Biochemist: The target is the bacterial molybdopterin synthase sulfur carrier subunit: MATVIFFASIREDLGTNQMSVDIESGTRVSALINALATMNGPEWGAILKAENIKIAVNQELITSDIELNAQDEVAFFPPVTGG

The starting binder is a nanobody: QVQLQESGGGLVQAGGSLRLSCTTSGFTDDDYVLSWFRQAPGEEREFVGAIDWKFGISDYADSVKGRFTISRDNAKNTFYLQMNSLKTEDTAVYYCAKRDPGRGGYRPPEYDYWGQGTQVTVSS

The predicted pose of the binder on its target:
Amino acid sequence: MATVIFFASIREDLGTNQMSVDIESGTRVSALINALATMNGPEWGAILKAENIKIAVNQELITSDIELNAQDEVAFFPPVTGG
Amino acid sequence: QVQLQESGGGLVQAGGSLRLSCTTSGFTDDDYVLSWFRQAPGEEREFVGAIDWKFGISDYADSVKGRFTISRDNAKNTFYLQMNSLKTEDTAVYYCAKRDPGRGGYRPPEYDYWGQGTQVTVSS
């Protein structure tokens, strides 16, 4: 299963710090985000698609919509607002 | 008209396996959540697992993670619940259900369409 991790204000806004989901290898990060919104509600989509949100896959920041493996770790970080 | 029909229930020994099917019809798009629920006598319906149909991403209740797997066959308009390592506490009527993506969560009132249920009995 893939692990999805939410940091800082994302964790607070969604009410959870992580979850596990079953994905097929080749699933794009954008598809994962859309499925999370479909399954948990549209506020998840709004939060996870926010401008300047940072995404790391297996502890490496991504800059494009990459494909995932079934056991990948996907972490969401909020935009930096100072300090 | 949206319809869901479960099948594949029966009697199985603890530690055994069983595969349930849910045949679907009347769907007009691919953007929905299909789920399995179960209900033991005197209990409320309990979430078992869900699949986002469009993207094929699945989530499961903690009590069944690692033992149950949801899969689908688009050609047959069918999705499945593969149940392995069955326990007597898995005994229940199993239902498949459909909800729209605009709902959030896995609670029975959020589901618009339900099948009739299929009995699974796990004997020790």

Where do they meet?

Structural biologist: All structures and binding effects here are computed, not measured. Numbering is sequential along each chain, without an antibody scheme. The site spans the target's strand M19 to D22, the adjoining I23, and a helical stretch from A31 to P42. The binder's CDR2 covers strand and helix, while CDR3 and V33 of CDR1 gather around target T38 and M39.

Biochemist: What does S58K in CDR2 do?

Structural biologist: Predicted affinity is about the same, so the starting design remains our template. Lysine keeps serine's backbone hydrogen bond with target D22 and adds packing and a salt bridge there, without evident benefit.

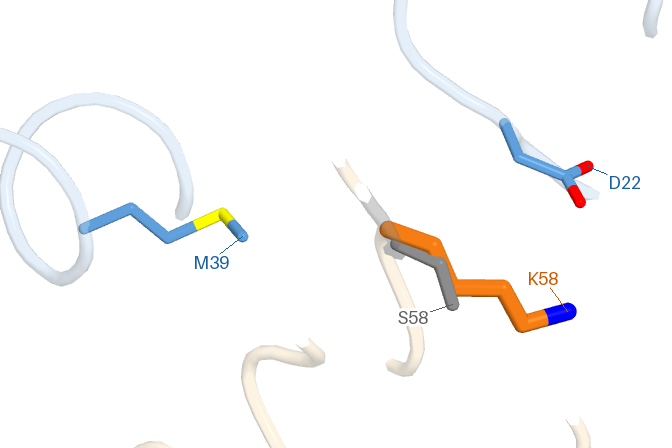
S58K beside target D22 and M39, with the old side chain gray, the new one orange and target residues blue. In every panel, a dashed line is a polar contact in that particular model; the text goes by what most predictions agree on, which may be fewer bonds.

Biochemist: And F55I, in the same loop?

Structural biologist: It ranks worse. The phenylalanine lies against target A31, N34 and A35, whereas the mutant cannot be placed reliably. A flat ring may cover those small helical residues better than a branched chain.

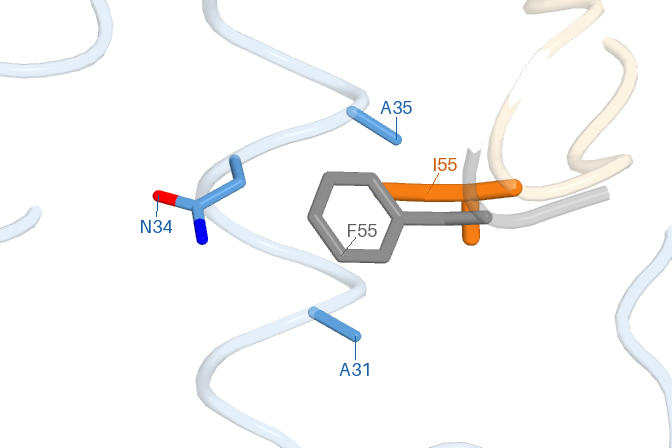
F55I with target A31, N34 and A35.

Biochemist: What about D52N and I57R in CDR2, with G102F in CDR3?

Structural biologist: That is predicted to be severely damaging. In the template, D52 hydrogen-bonds to target T38, I57 nestles among target V21, I23, L32 and A35, and G102 grazes target P42. The mutant has no dependable pose. Burying arginine's charge in that hydrophobic patch is a plausible cause, though no change is isolated.

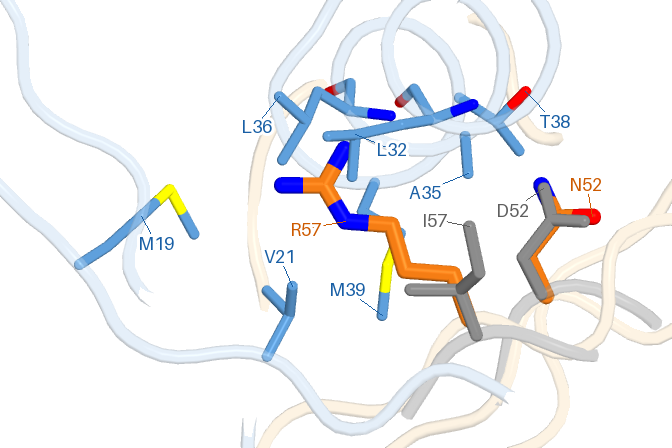
I57R and D52N overlaid on the template's pose, with target V21, L32, A35 and T38.

Biochemist: How does R99S in CDR3 fare?

Structural biologist: Predicted affinity is far lower. Arginine hydrogen-bonds to the backbone of target T38 and M39 and rests against M39. The mutant's placement is uncertain, but serine is probably too short to reach those carbonyls.

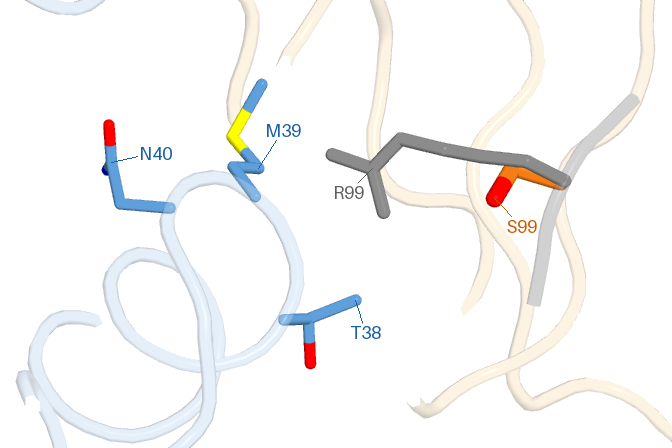
R99S overlaid on the template's pose, with target T38, M39 and N40.

Biochemist: Suppose CDR2 takes D52T, F55Y and S58K together?

Structural biologist: This mutant ranks far better and becomes the template. T52 still contacts target A35, T38 and M39, though aspartate's hydrogen bond is gone, and Y55 covers the same patch as phenylalanine. K58 and framework Y60 now lean on target D22, while R99 and Y106 lose their packing against target M39, and G105 its hydrogen bond there. Removing a charge from a largely nonpolar contact may help, but the gain belongs to the combination.

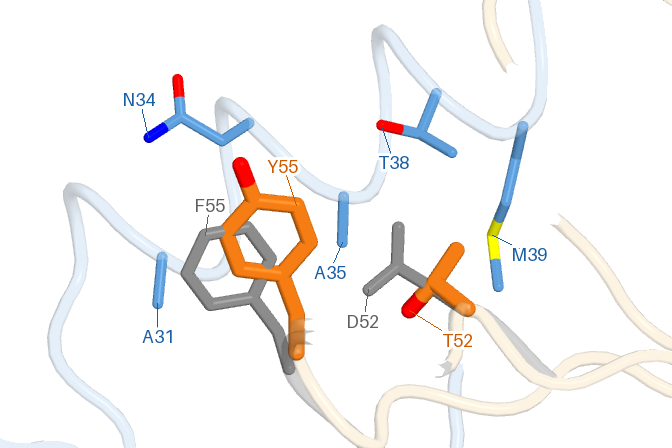
D52T and F55Y with target A31, N34, A35, T38 and M39.

Biochemist: What if Y55F and K58S restore two original residues, alongside G104S in CDR3?

Structural biologist: The result is inferior by the score. F55 keeps the helix contacts and S104 settles against target N40, but residues 58 and 60 stop packing against target D22. That loss or the missing tyrosine hydroxyl could be responsible.

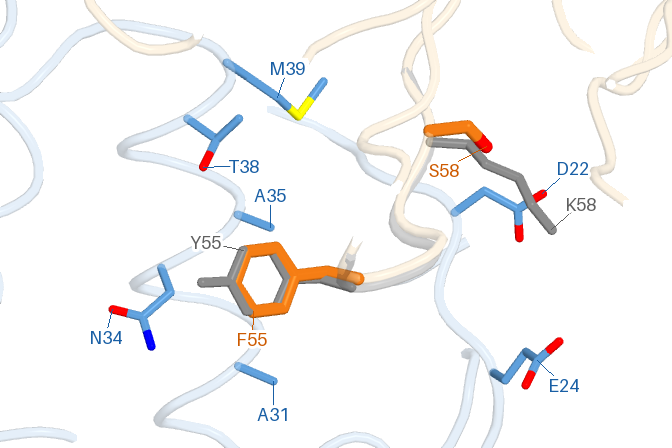
Y55F and K58S with target D22, A31, N34 and A35.

Biochemist: And Y55I, D59G and R99M?

Structural biologist: They are predicted to destabilize the complex greatly, and no trustworthy pose emerges. They remove the ring on the helix, the CDR2 aspartate touching target M39, and arginine's hydrogen-bond donors, which methionine cannot replace. The earlier single changes make positions 55 and 99 likely suspects.

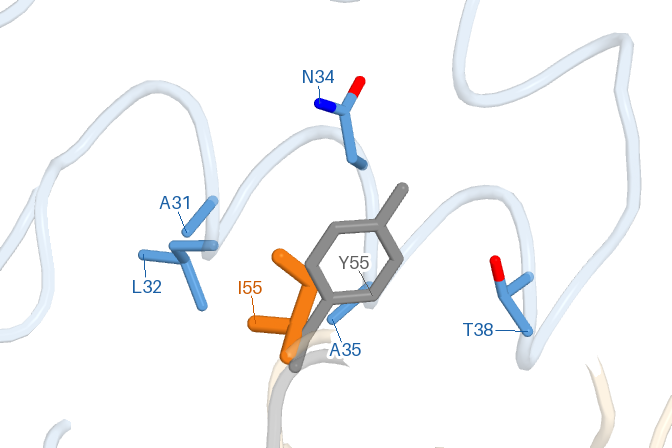
Y55I overlaid on the template's pose, with target A31, N34 and A35.

Biochemist: What comes of Y55T, I57V and G102Y?

Structural biologist: Predicted affinity is lower. T55 only skims the helix, and V57 trades target L32 for M39. Y102 gains contact with target A37 and T38, including a backbone hydrogen bond to T38, but this apparently cannot offset the smaller CDR2 side chains.

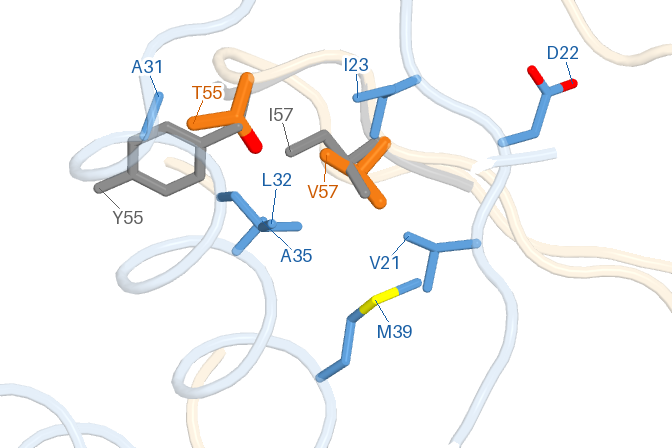
I57V and Y55T with target V21, I23, A31, L32, A35 and M39.

Biochemist: What does P101A do in CDR3?

Structural biologist: It is predicted to be advantageous and joins the template. Alanine touches target T38 as proline does, while G105 regains its backbone hydrogen bond with target M39 and Y106 its packing there. Releasing proline's constraint may let the loop settle more comfortably.

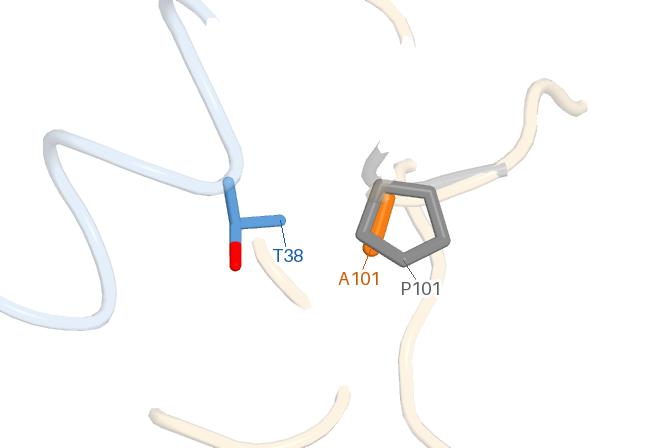
P101A beside target T38.

Biochemist: How about Y55Q, I57F and Y106S?

Structural biologist: That mutant ranks far worse. It replaces the rings lying on target A35 and M39 with polar groups and puts a bulkier residue between strand and helix. Lost packing and crowding are both possible, but its pose is too uncertain to tell.

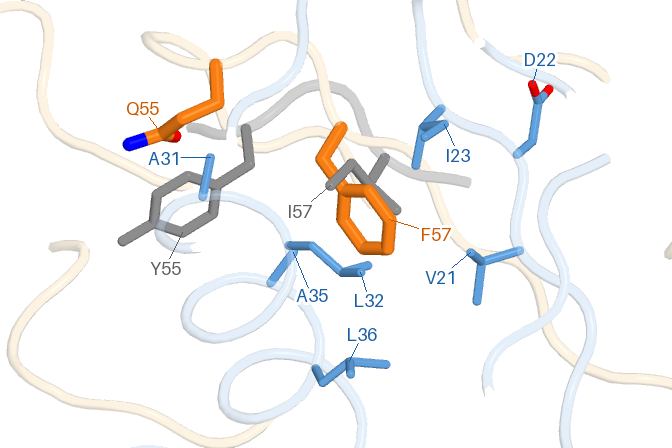
I57F and Y55Q with target V21, I23, A31, L32 and A35.

Biochemist: And Y32R in CDR1, with A101H and R103S in CDR3?

Structural biologist: Together they are predicted to be damaging. H101 loses alanine's contact with target T38, and G105 and Y106 let go of target M39. Residue 32 has no persistent contact either way, and 103 stays peripheral. Histidine may fit the loop poorly.

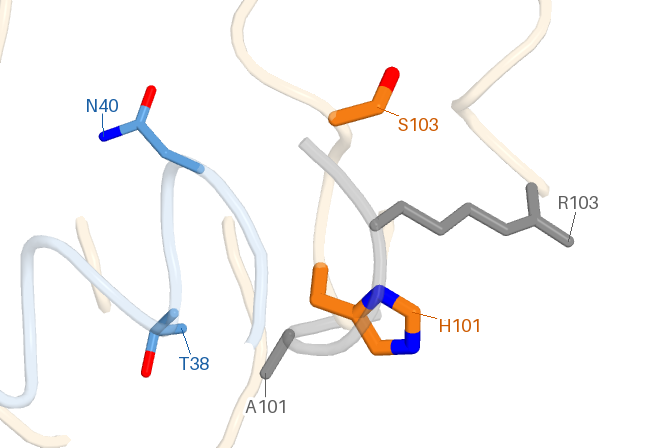
R103S and A101H near target T38 and N40, with the template overlaid on the mutant's pose.

Biochemist: What about D31P in CDR1, plus R103K and G104R?

Structural biologist: Predicted affinity is much lower. Residues 31 and 103 remain marginal contacts, while R104 meets target N40 and forms a salt bridge with target E43. R99 gains packing on target M39 as Y106 loses it. These contacts don't explain the drop; adding proline or removing glycine might strain the loops.

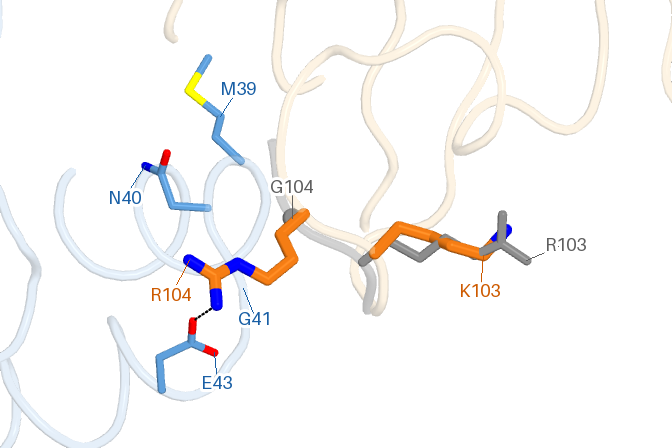
G104R and R103K with target M39, N40, G41 and E43.

Biochemist: What does Y32N do alone?

Structural biologist: It ranks worse. Tyrosine has no lasting target contact, whereas asparagine brushes target T38 and binder D31 gains a hydrogen bond to that threonine. The contacts leave the decline unexplained, although the ring could support the binder's own loops.

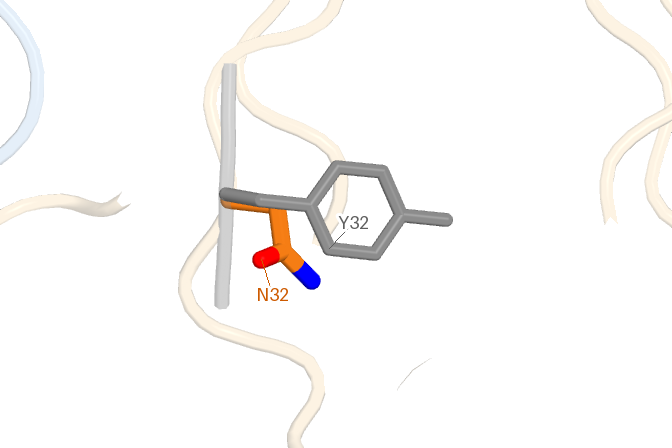
Y32N, with no target residue near enough to be drawn.

Biochemist: And Y55F alone?

Structural biologist: It is predicted to destabilize the complex. Both rings cover target A31, N34 and A35, so this isolates a benefit of the hydroxyl without revealing a partner for it.

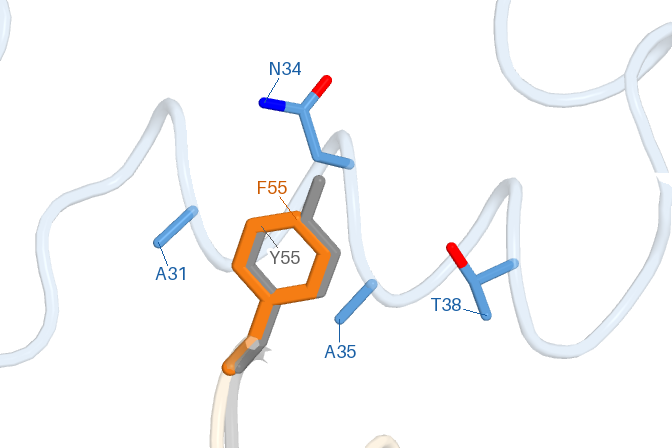
Y55F with target A31, N34, A35 and T38.

Biochemist: How do Y32F, K58A and G105D fare?

Structural biologist: The mutant is superior by the score and becomes the template. A58 gives up lysine's packing but keeps the backbone bond with target D22. F32 lightly touches target T38, to which binder D31 gains a hydrogen bond. D105 loses glycine's backbone bond with target M39, and Y106 loosens there too. Since the D31 bond also appears with Y32N, the contacts offer no clear explanation.

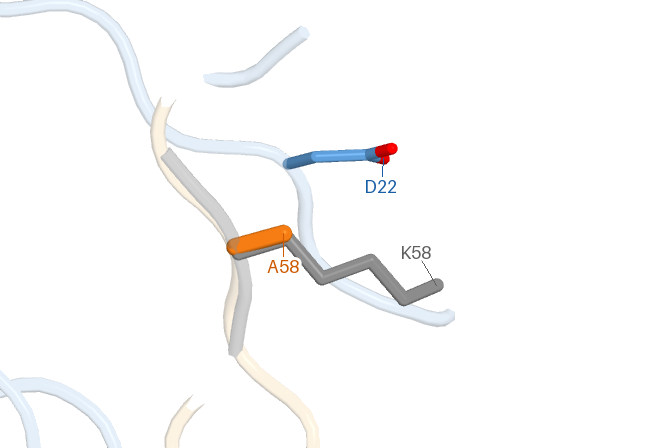
K58A beside target D22.

Biochemist: What happens with Y55I, A58V and Y106W?

Structural biologist: Predicted affinity is far lower, with no reliable binding arrangement. In the template, A58 binds through its backbone and Y106 hardly reaches target M39, so losing the Y55 ring from the helix is the readiest guess, though the other changes may contribute.

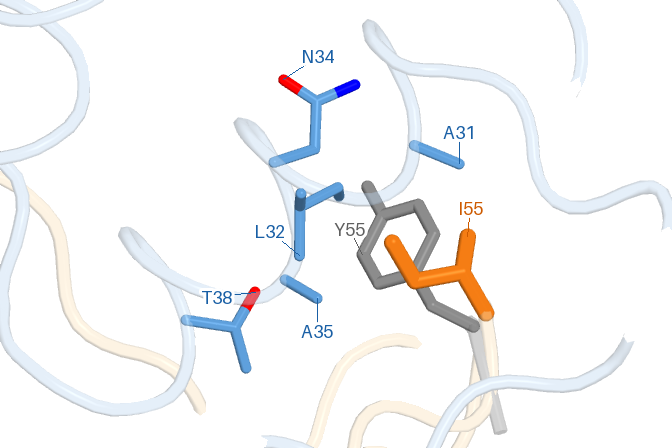
Y55I overlaid on the template's pose, with target A31, L32, N34, A35 and T38.

Biochemist: And Y55F, R99A and Y106F?

Structural biologist: They are predicted to be highly damaging, and the pose is unresolved. Both tyrosines lose their hydroxyls, and alanine cannot supply arginine's hydrogen bonds to target T38 and M39. That fits the separate results for Y55F and R99S.

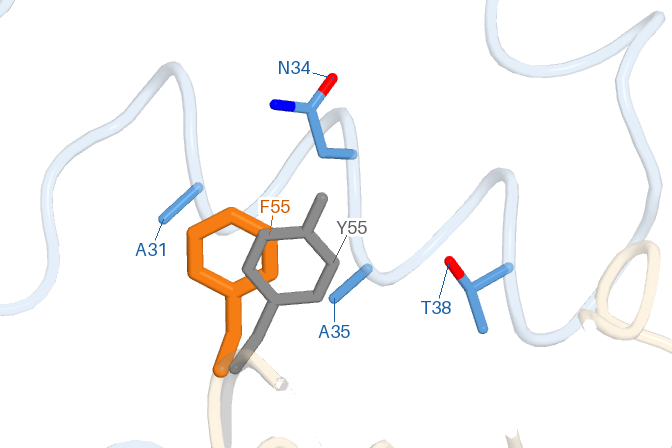
Y55F overlaid on the template's pose, with target A31, N34, A35 and T38.

Biochemist: Which design is best overall?

Structural biologist: The one carrying Y32F, D52T, F55Y, S58A, P101A and G105D. It ranks far better than the start and has a confidently predicted interface: QVQLQESGGGLVQAGGSLRLSCTTSGFTDDDFVLSWFRQAPGEEREFVGAITWKYGIADYADSVKGRFTISRDNAKNTFYLQMNSLKTEDTAVYYCAKRDAGRGDYRPPEYDYWGQGTQVTVSS

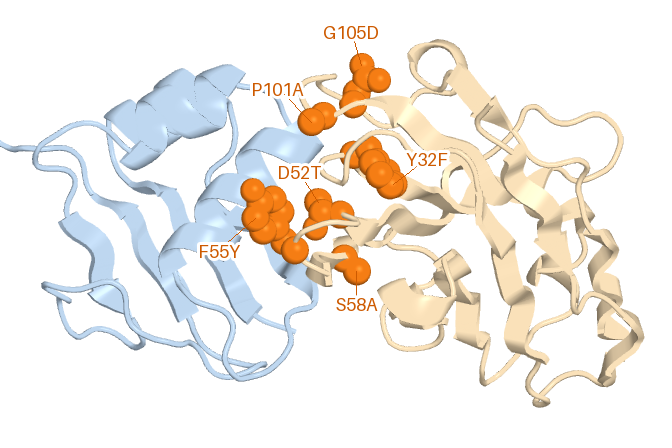
The final complex, with the target pale blue, the binder pale orange and side chains that differ from the start as orange spheres.

Biochemist: So what does this target want from a binder?

Structural biologist: The predictions favor a largely nonpolar CDR2 face: tyrosine at 55 over target A31, N34 and A35, isoleucine at 57 among target V21, I23 and L32, and threonine at 52, although the evidence for 52 and 57 comes from combined changes. Position 58 holds target D22 through its backbone, so a small residue suffices, with binder Y60 also engaging D22.

In CDR3 they favor arginine at 99, reaching the backbone of target T38 and M39, and alanine over proline at 101. Binder D31, V33 and G102 complete the contacts around target T38, and an aromatic residue seems preferred at binder position 32.

They argue against removing the ring at 55 or replacing R99, and more tentatively against charge or extra bulk at 57. Added salt bridges at the edge of the site come with no evident gain in predicted affinity.